A phenylalanine sits in a loop just past the end of a strand in the target, a DUF1643 domain-containing protein from Flavobacteriales. A 63-residue minibinder meets this ring, pairs its second strand with the target's strand, and lays its first helix alongside. All structures and binding effects described here are computed, not measured.

Target sequence: MVNIEYIEIKNFQNIVLKFAEFSKDKKHRYYLSRKWSEKEQVLYILLNPSKANHINNDPTINRLITISKNLGYGGFNVVNLYTLITPIRNKLYEKKRKISAKNKKLIAELVAGHKTIIYGWGATENEPKWLNNIVKSPLCFNINKNGTPKHPLYLKKESTLKKFREPKKN

Starting binder: MIEERLDKIFKSVKKALKEFEKNGNKDLDVLEDLLKIGLSSFDVKVDVDPKDPKDIVVRIKKK

Modelled complex:
Amino acid sequence: MVNIEYIEIKNFQNIVLKFAEFSKDKKHRYYLSRKWSEKEQVLYILLNPSKANHINNDPTINRLITISKNLGYGGFNVVNLYTLITPIRNKLYEKKRKISAKNKKLIAELVAGHKTIIYGWGATENEPKWLNNIVKSPLCFNINKNGTPKHPLYLKKESTLKKFREPKKN
Amino acid sequence: MIEERLDKIFKSVKKALKEFEKNGNKDLDVLEDLLKIGLSSFDVKVDVDPKDPKDIVVRIKKK
Repeated sequence: MVNIEYIEIKNFQNIVLKFAEFSKDKKHRYYLSRKWSEKEQVLYILLNPSKANHINNDPTINRLITISKNLGYGGFNVVNLYTLITPIRNKLYEKKRKISAKNKKLIAELVAGHKTIIYGWGATENEPKWLNNIVKSPLCFNINKNGTPKHPLYLKKESTLKKFREPKKN
Repeated sequence: MIEERLDKIFKSVKKALKEFEKNGNKDLDVLEDLLKIGLSSFDVKVDVDPKDPKDIVVRIKKK
């Protein structure tokens, strides 16, 4: 895997760390990070990556930066249910795609390391059982009519967090 | 893990920038040297936005 860290410093004061982890063939993105302060880093679980990388944002990442700053966070980490890089979602093929064991392991490790876990994969997937087993108190910004967590592109800049479901007890 | 490494890198950059500003320095070679001290296990390259010299990009690779 290729790991490249990229740091922007604006006006000699405003530091932004940018990171992304890709497969060797660069068809998959496993992990993307943006960090602008030492305040809490949150974990976003989305559907699949698009064009954002260790340097460039895409519209989803730009929206998450704005929303996360408005909520007072110092950055975020993004993981996805599926790792294939595509801006085009095909509902037929997405329902048949399998989540890799490597990706499940990465998500489990990151869930264990974050206080705040936010779902935003959109309308095409129910929460997988394996994810339900490891996330006690998932949040989201909104819930679609079919019970799925609304994707960040459809959120207002002033969006606030709500429970995705009641926290697990037993 | 990756998250801990990123946090350590972020703190090292923040420390280098504080030292750079504390000394009132405008020489980016000094800033690059400070960054290389805190990130000694990495190859560090500093670039400047040609439109605004206060906007800096630091590229970091494992050696």

Each trial mutates the reference, meaning the best design so far, which at first is the starting binder.

What does F20M+V57F do?

Result: Predicted binding is about the same, so the reference stays. In the binder's first helix, Met20 only grazes target Phe12, where Phe20 rests against it. On the binder's strand, position 57 trades target Tyr6 for Glu8. Binder Lys54 also loses its contacts with Phe12 while Lys26 gains one, so the shifts may offset each other.

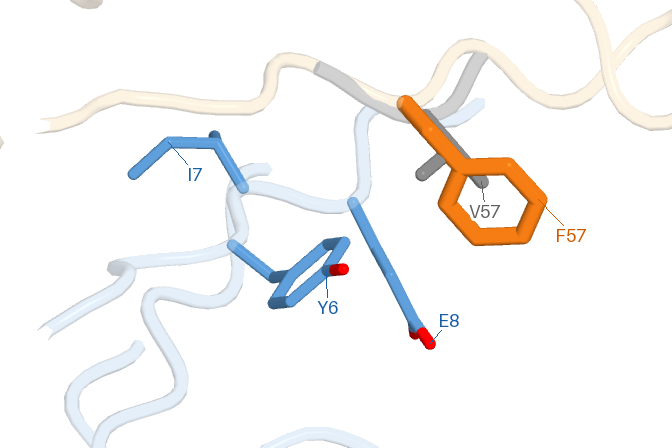
V57F beside target Tyr6, Ile7 and Glu8, with the old side chain gray, the new one orange and target residues blue. Each close-up shows one of several predicted models, with close polar atoms joined by dashes; the text goes by what most predictions agree on, which may be fewer bonds.

How does R5I+F10Y, in the first helix, fare?

Result: This pair also leaves predicted binding essentially unchanged and is not kept. Binder Tyr10 retains the phenylalanine's packing and adds a hydrogen bond to the backbone of target Trp36, while Ile5 gives up the arginine's salt bridge to target Glu5. A gain and a loss may be cancelling.

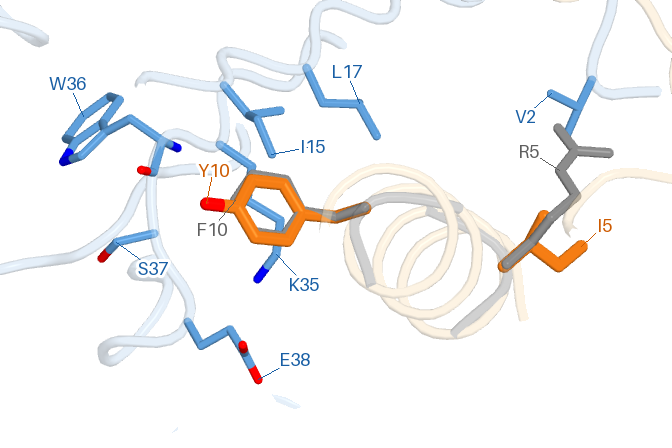
F10Y and R5I, with target Ile15, Leu17 and Lys35 through Glu38.

What follows from I9Y+E21D+I60P?

Result: The set is predicted to weaken binding greatly, and the binder can no longer be placed reliably. In the reference, binder Ile9 lies against target Glu5 and Leu17, and Ile60 pairs with the Glu5 backbone. Proline lacks an amide hydrogen and suits strands poorly, making it a plausible but unproven cause.

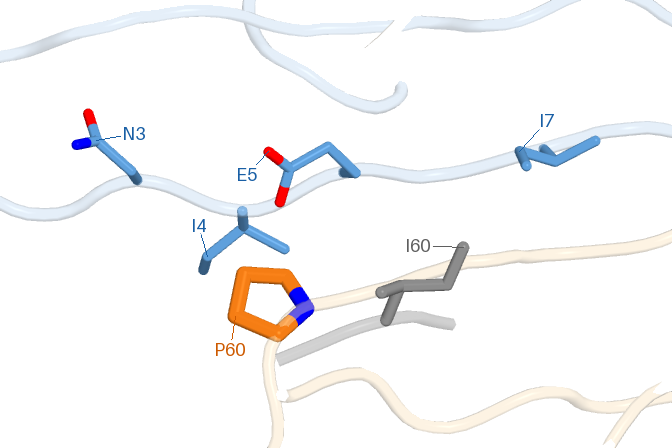
I60P laid onto the reference pose, near target Asn3, Ile4, Glu5 and Ile7.

What happens with E3K+L6N+V57I?

Result: These mutations are predicted to strengthen binding, and all enter the new reference. Binder Leu6 packs against target Glu5, Leu17 and Phe19; Asn6 keeps Phe19 and hydrogen-bonds to Ser33, Gln41 and Asn77. An amide both donates and accepts hydrogen bonds, which probably suits this polar patch. Binder Lys3 trades a hydrogen bond to target His114 for packing, and its backbone bonds to Gln41, as does binder Asp7. Ile57 keeps the valine's contact with target Tyr6. No single mutation can be credited.

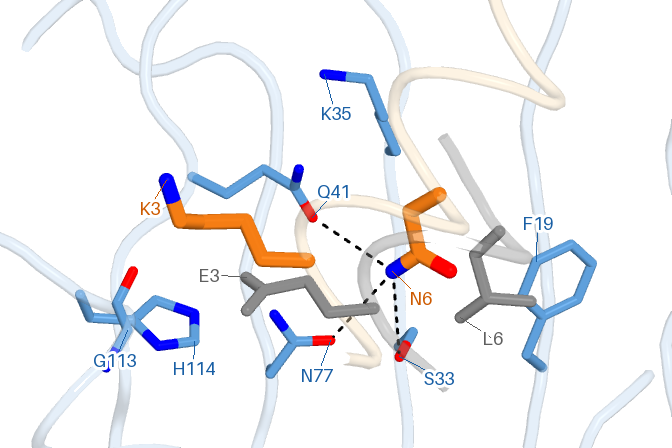
L6N and E3K among target Phe19, Ser33, Gln41, Asn77 and His114.

From this reference, where does D7Y+K14R+N25V lead?

Result: Predicted binding weakens sharply. Binder Tyr7 touches target Glu38 but loses the aspartate's salt bridge to Lys35 and hydrogen bond to Gln41. Arg14 keeps the bridge to target Glu38 while leaving Ile15, and Val25 loses touch with target Phe12. Removing the acid at position 7 may be the largest cost.

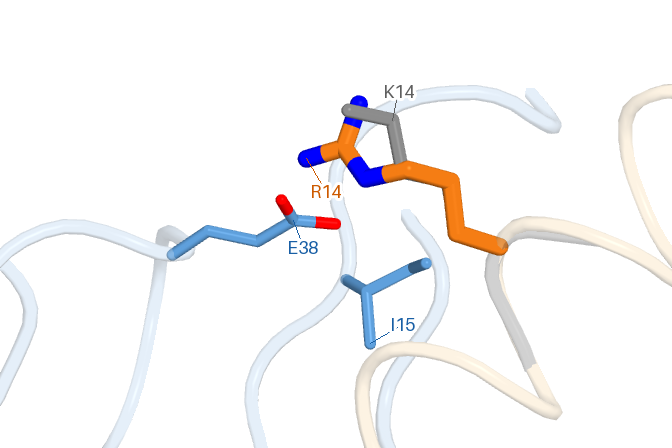
K14R next to target Ile15 and Glu38.

What is the effect of R5K+N6H+I9L?

Result: The combination is predicted to weaken binding severely. Binder His6 still bonds to target Gln41 but not to Ser33 or Asn77, suggesting that its ring cannot match the amide's geometry. Lys5 keeps the salt bridge but drops a hydrogen bond to target Tyr31, and Leu9 parts from target Leu17.

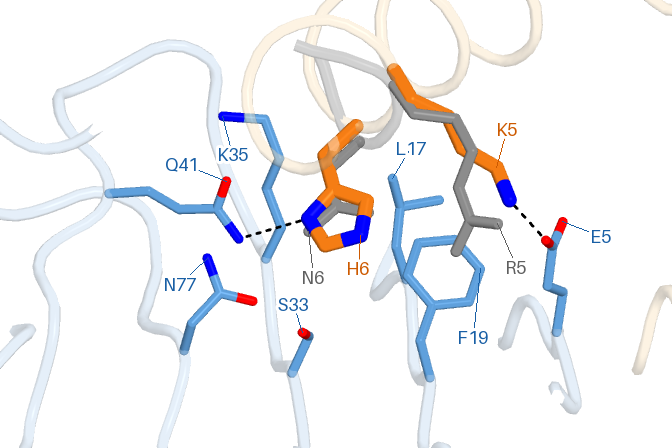
N6H and R5K with target Glu5, Phe19, Ser33, Gln41 and Asn77.

How does I2Y+K54A+I56S compare?

Result: Much weaker binding is predicted. Binder Tyr2 leaves target Leu110 and hydrogen-bonds to Asn3 and Glu21, while binder Lys3 and Asn6 lose their bonds to target Gln41. Ala54 and Ser56 preserve the backbone pairing, but the small, polar serine no longer reaches target Phe12. The new contacts apparently do not repay these losses.

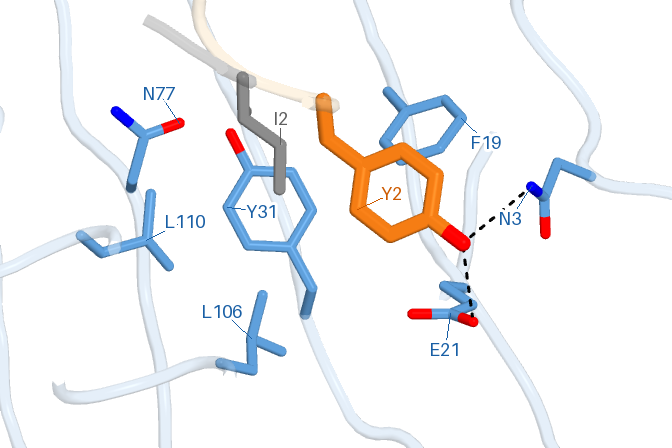
I2Y amid target Asn3, Phe19, Glu21, Tyr31 and Leu110.

What comes of K3D+R5W+L17A?

Result: Binding is predicted to weaken by a wide margin. Binder Asp3 loses target Gln41, and uncharged Trp5 cannot form a salt bridge with target Glu5. Binder Leu17 spans target Ile9, Phe12, Gln13 and Ile15, whereas alanine reaches only Phe12. Both polar and hydrophobic losses probably contribute.

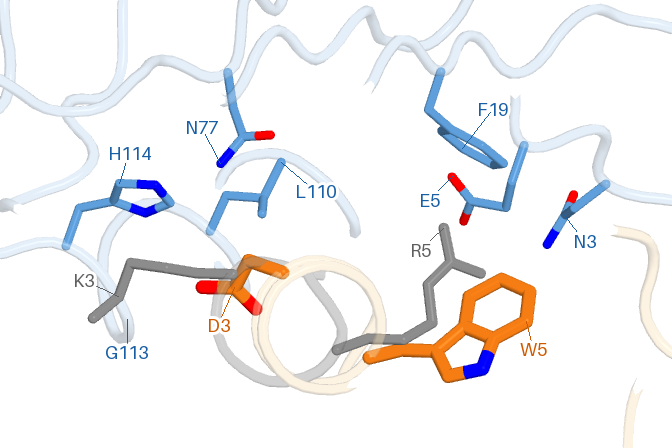
K3D and R5W near target Glu5, Phe19 and His114.

And K3W+R5V+N25F?

Result: This set is predicted to weaken binding. Binder Trp3 moves to target Glu109 and Leu110, Val5 forfeits the salt bridge, and Phe25 keeps the existing contact with target Phe12. Binder Asn6, though unchanged, loses its bonds to target Ser33 and Gln41, which suggests that its fit depends on its neighbours.

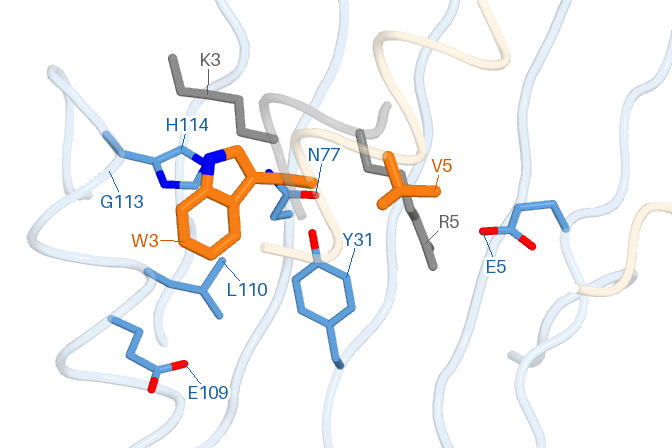
K3W and R5V with target Glu5, Glu109, Leu110 and His114.

What does F10Y+D55V bring?

Result: The pair is predicted to strengthen binding and is carried into the reference. Binder Tyr10 again keeps the ring against target Ile15, Leu17 and Lys35 through Glu38, adding the bond to the Trp36 backbone. Val55, a good strand former, exchanges a hydrogen bond to target Asn11 for contact with Glu8 and stays against Lys10. Since F10Y gives no net gain alongside R5I, either that partner masks its benefit or Val55 matters here.

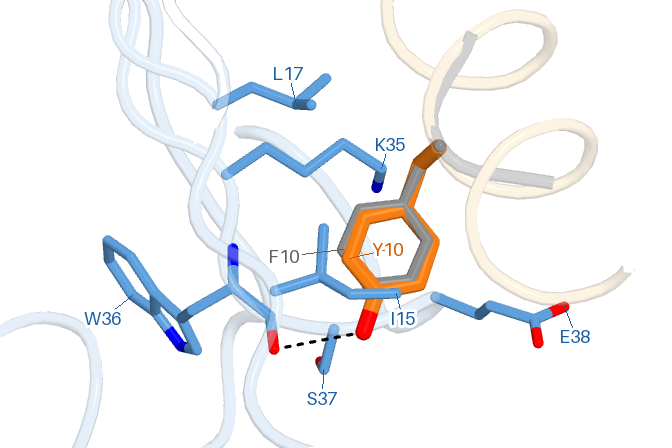
F10Y against target Ile15, Leu17 and Lys35 through Glu38.

How does this reference respond to L17V+I56T+I60V?

Result: Predicted binding weakens. Each binder side chain shrinks: Val17 loses target Ile15, Thr56 loses Phe12, and Val60 no longer packs against Glu5 and Ile7. The backbone bonds between the strands survive, so thinner side-chain packing is the likely cost.

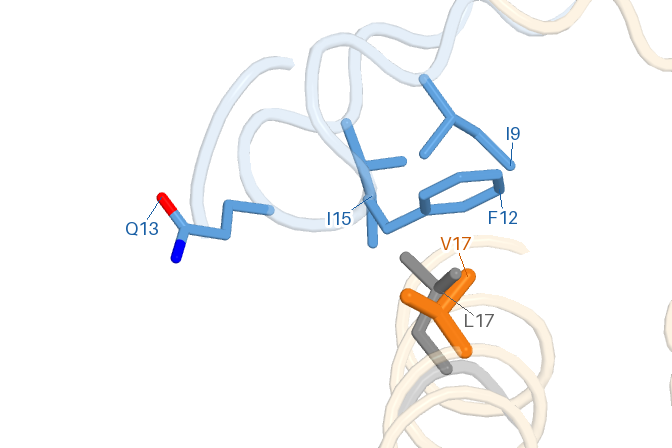
L17V facing target Ile9, Phe12, Gln13 and Ile15.

What about L17V+K54D?

Result: A large weakening of binding is predicted. Both positions keep their contacts, and only binder Leu28 leaves target Phe12, so the contacts do not explain the size of the drop. The charge reversal at position 54 could be involved.

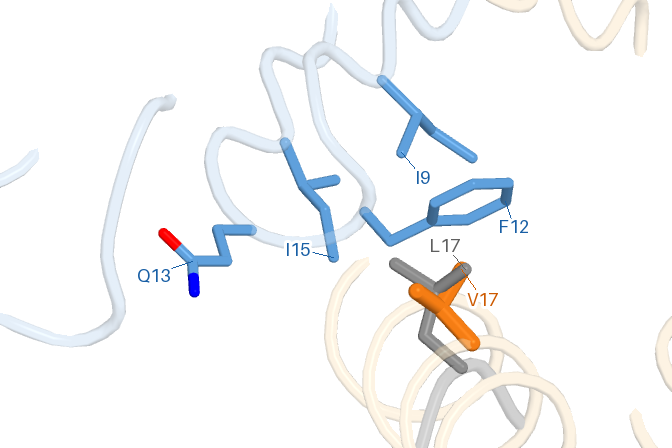
L17V with target Ile9, Phe12, Gln13 and Ile15.

Where does K14N+V58W take the design?

Result: It is predicted to weaken binding markedly. Neutral Asn14 loses the binder's salt bridge to target Glu38. Trp58 adds contact with target Ile9, yet binder Lys3, Asn6 and Asp7 all lose their hydrogen bonds to target Gln41. The bulky ring or the missing bridge may shift the helix.

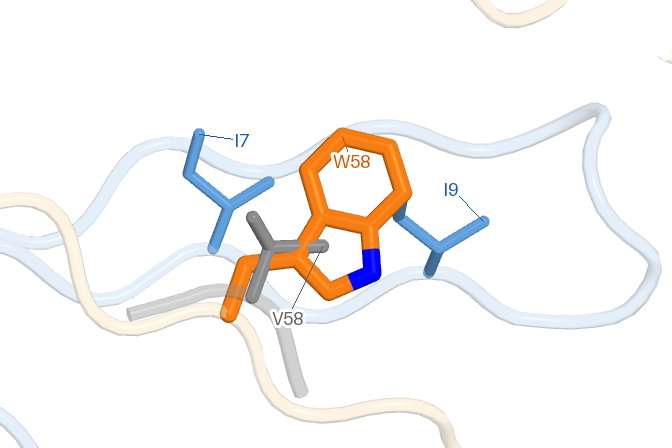
V58W beside target Ile7 and Ile9.

What changes with I2V+K14L?

Result: Predicted binding is far weaker. Binder Val2 trades target Leu110 for Phe19, and Leu14 touches target Glu38 with no charge to pair with it. Binder Asn6 also loses its bonds to target Gln41 and Asn77. Both removals of the charge at position 14 accompany large losses, though neither is tested alone.

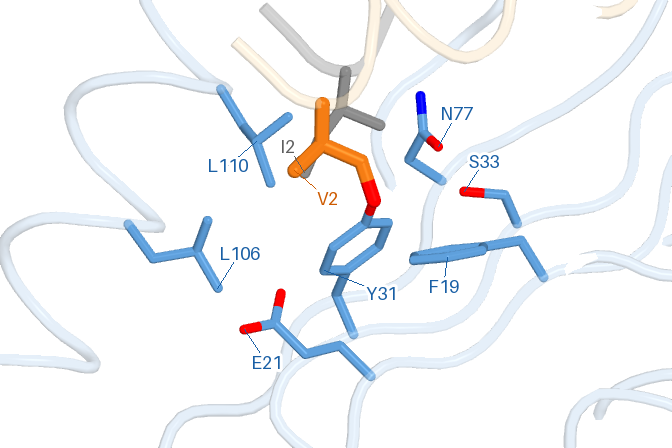
I2V among target Phe19, Tyr31, Asn77 and Leu110.

How does R5I+E21N turn out?

Result: The pair is predicted to weaken binding. Binder Asn21 gains a hydrogen bond to the backbone of target Phe12, but Ile5 gives up the bridge to target Glu5, and binder Lys3 disengages from target Gln41. This fits the idea that R5I carries a cost, which Tyr10 may offset in the earlier trial.

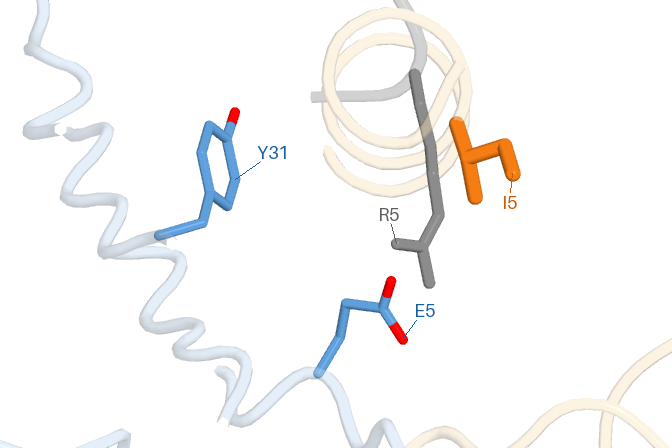
R5I near target Glu5 and Tyr31.

What does L17V+R59W do?

Result: Predicted binding holds about level, and the reference stays. Binder Val17 loses target Ile15, while Trp59 gives up a hydrogen bond to target Tyr6 but lies against both Tyr6 and Ile55. Either valine costs little, implicating its partners in the earlier losses, or tryptophan compensates for it.

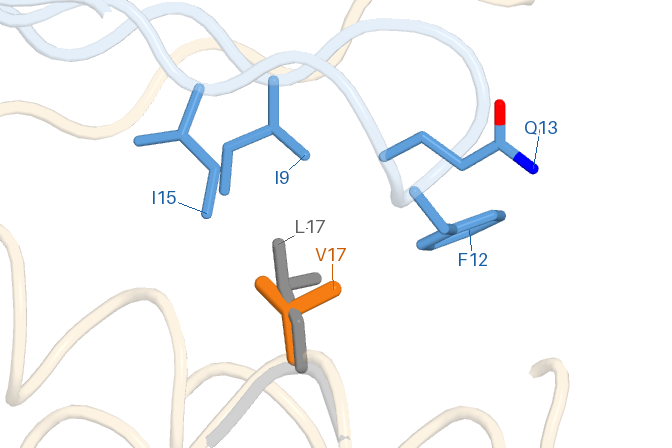
L17V alongside target Ile9, Phe12, Gln13 and Ile15.

The best design overall carries E3K+L6N+F10Y+D55V+V57I. It is predicted to bind far more strongly than the starting binder, with a confidently modelled interface.

Final binder: MIKERNDKIYKSVKKALKEFEKNGNKDLDVLEDLLKIGLSSFDVKVDVDPKDPKVIIVRIKKK

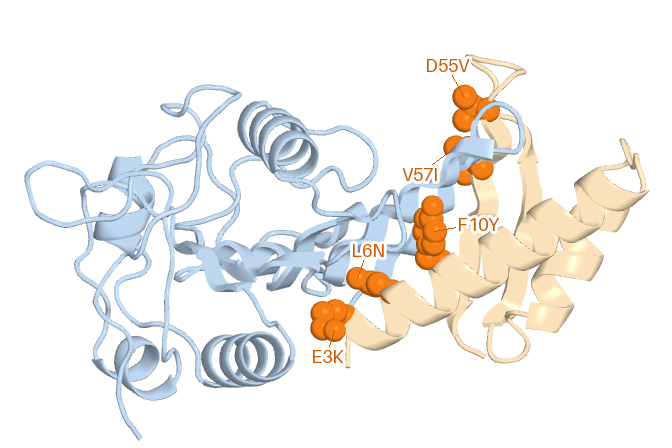
The whole final complex, with the target pale blue, the binder pale orange and side chains that differ from the start as orange spheres.

What, then, does this target want? Along the binder's first helix, the predictions favor a small amide at position 6 for target Ser33, Gln41 and Asn77, and an aromatic ring at 10, where tyrosine can also bond to the Trp36 backbone. They favor complementary charges too: binder Arg5, Asp7 and Lys14 opposite target Glu5, Lys35 and Glu38. Aliphatic side chains suit position 2, against target Tyr31 and Leu110, and positions 17 and 56, around target Phe12. The binder's strand pairs with the target through the backbones of 56, 58 and 60, with valine or isoleucine supplying the packing.

Because the mutations come in groups, the cautions are inferences. The predictions disfavor removing those salt bridges, putting proline or small polar residues at the strand's pairing positions, placing an acid at 54, and making changes that pull the helix away from target Gln41.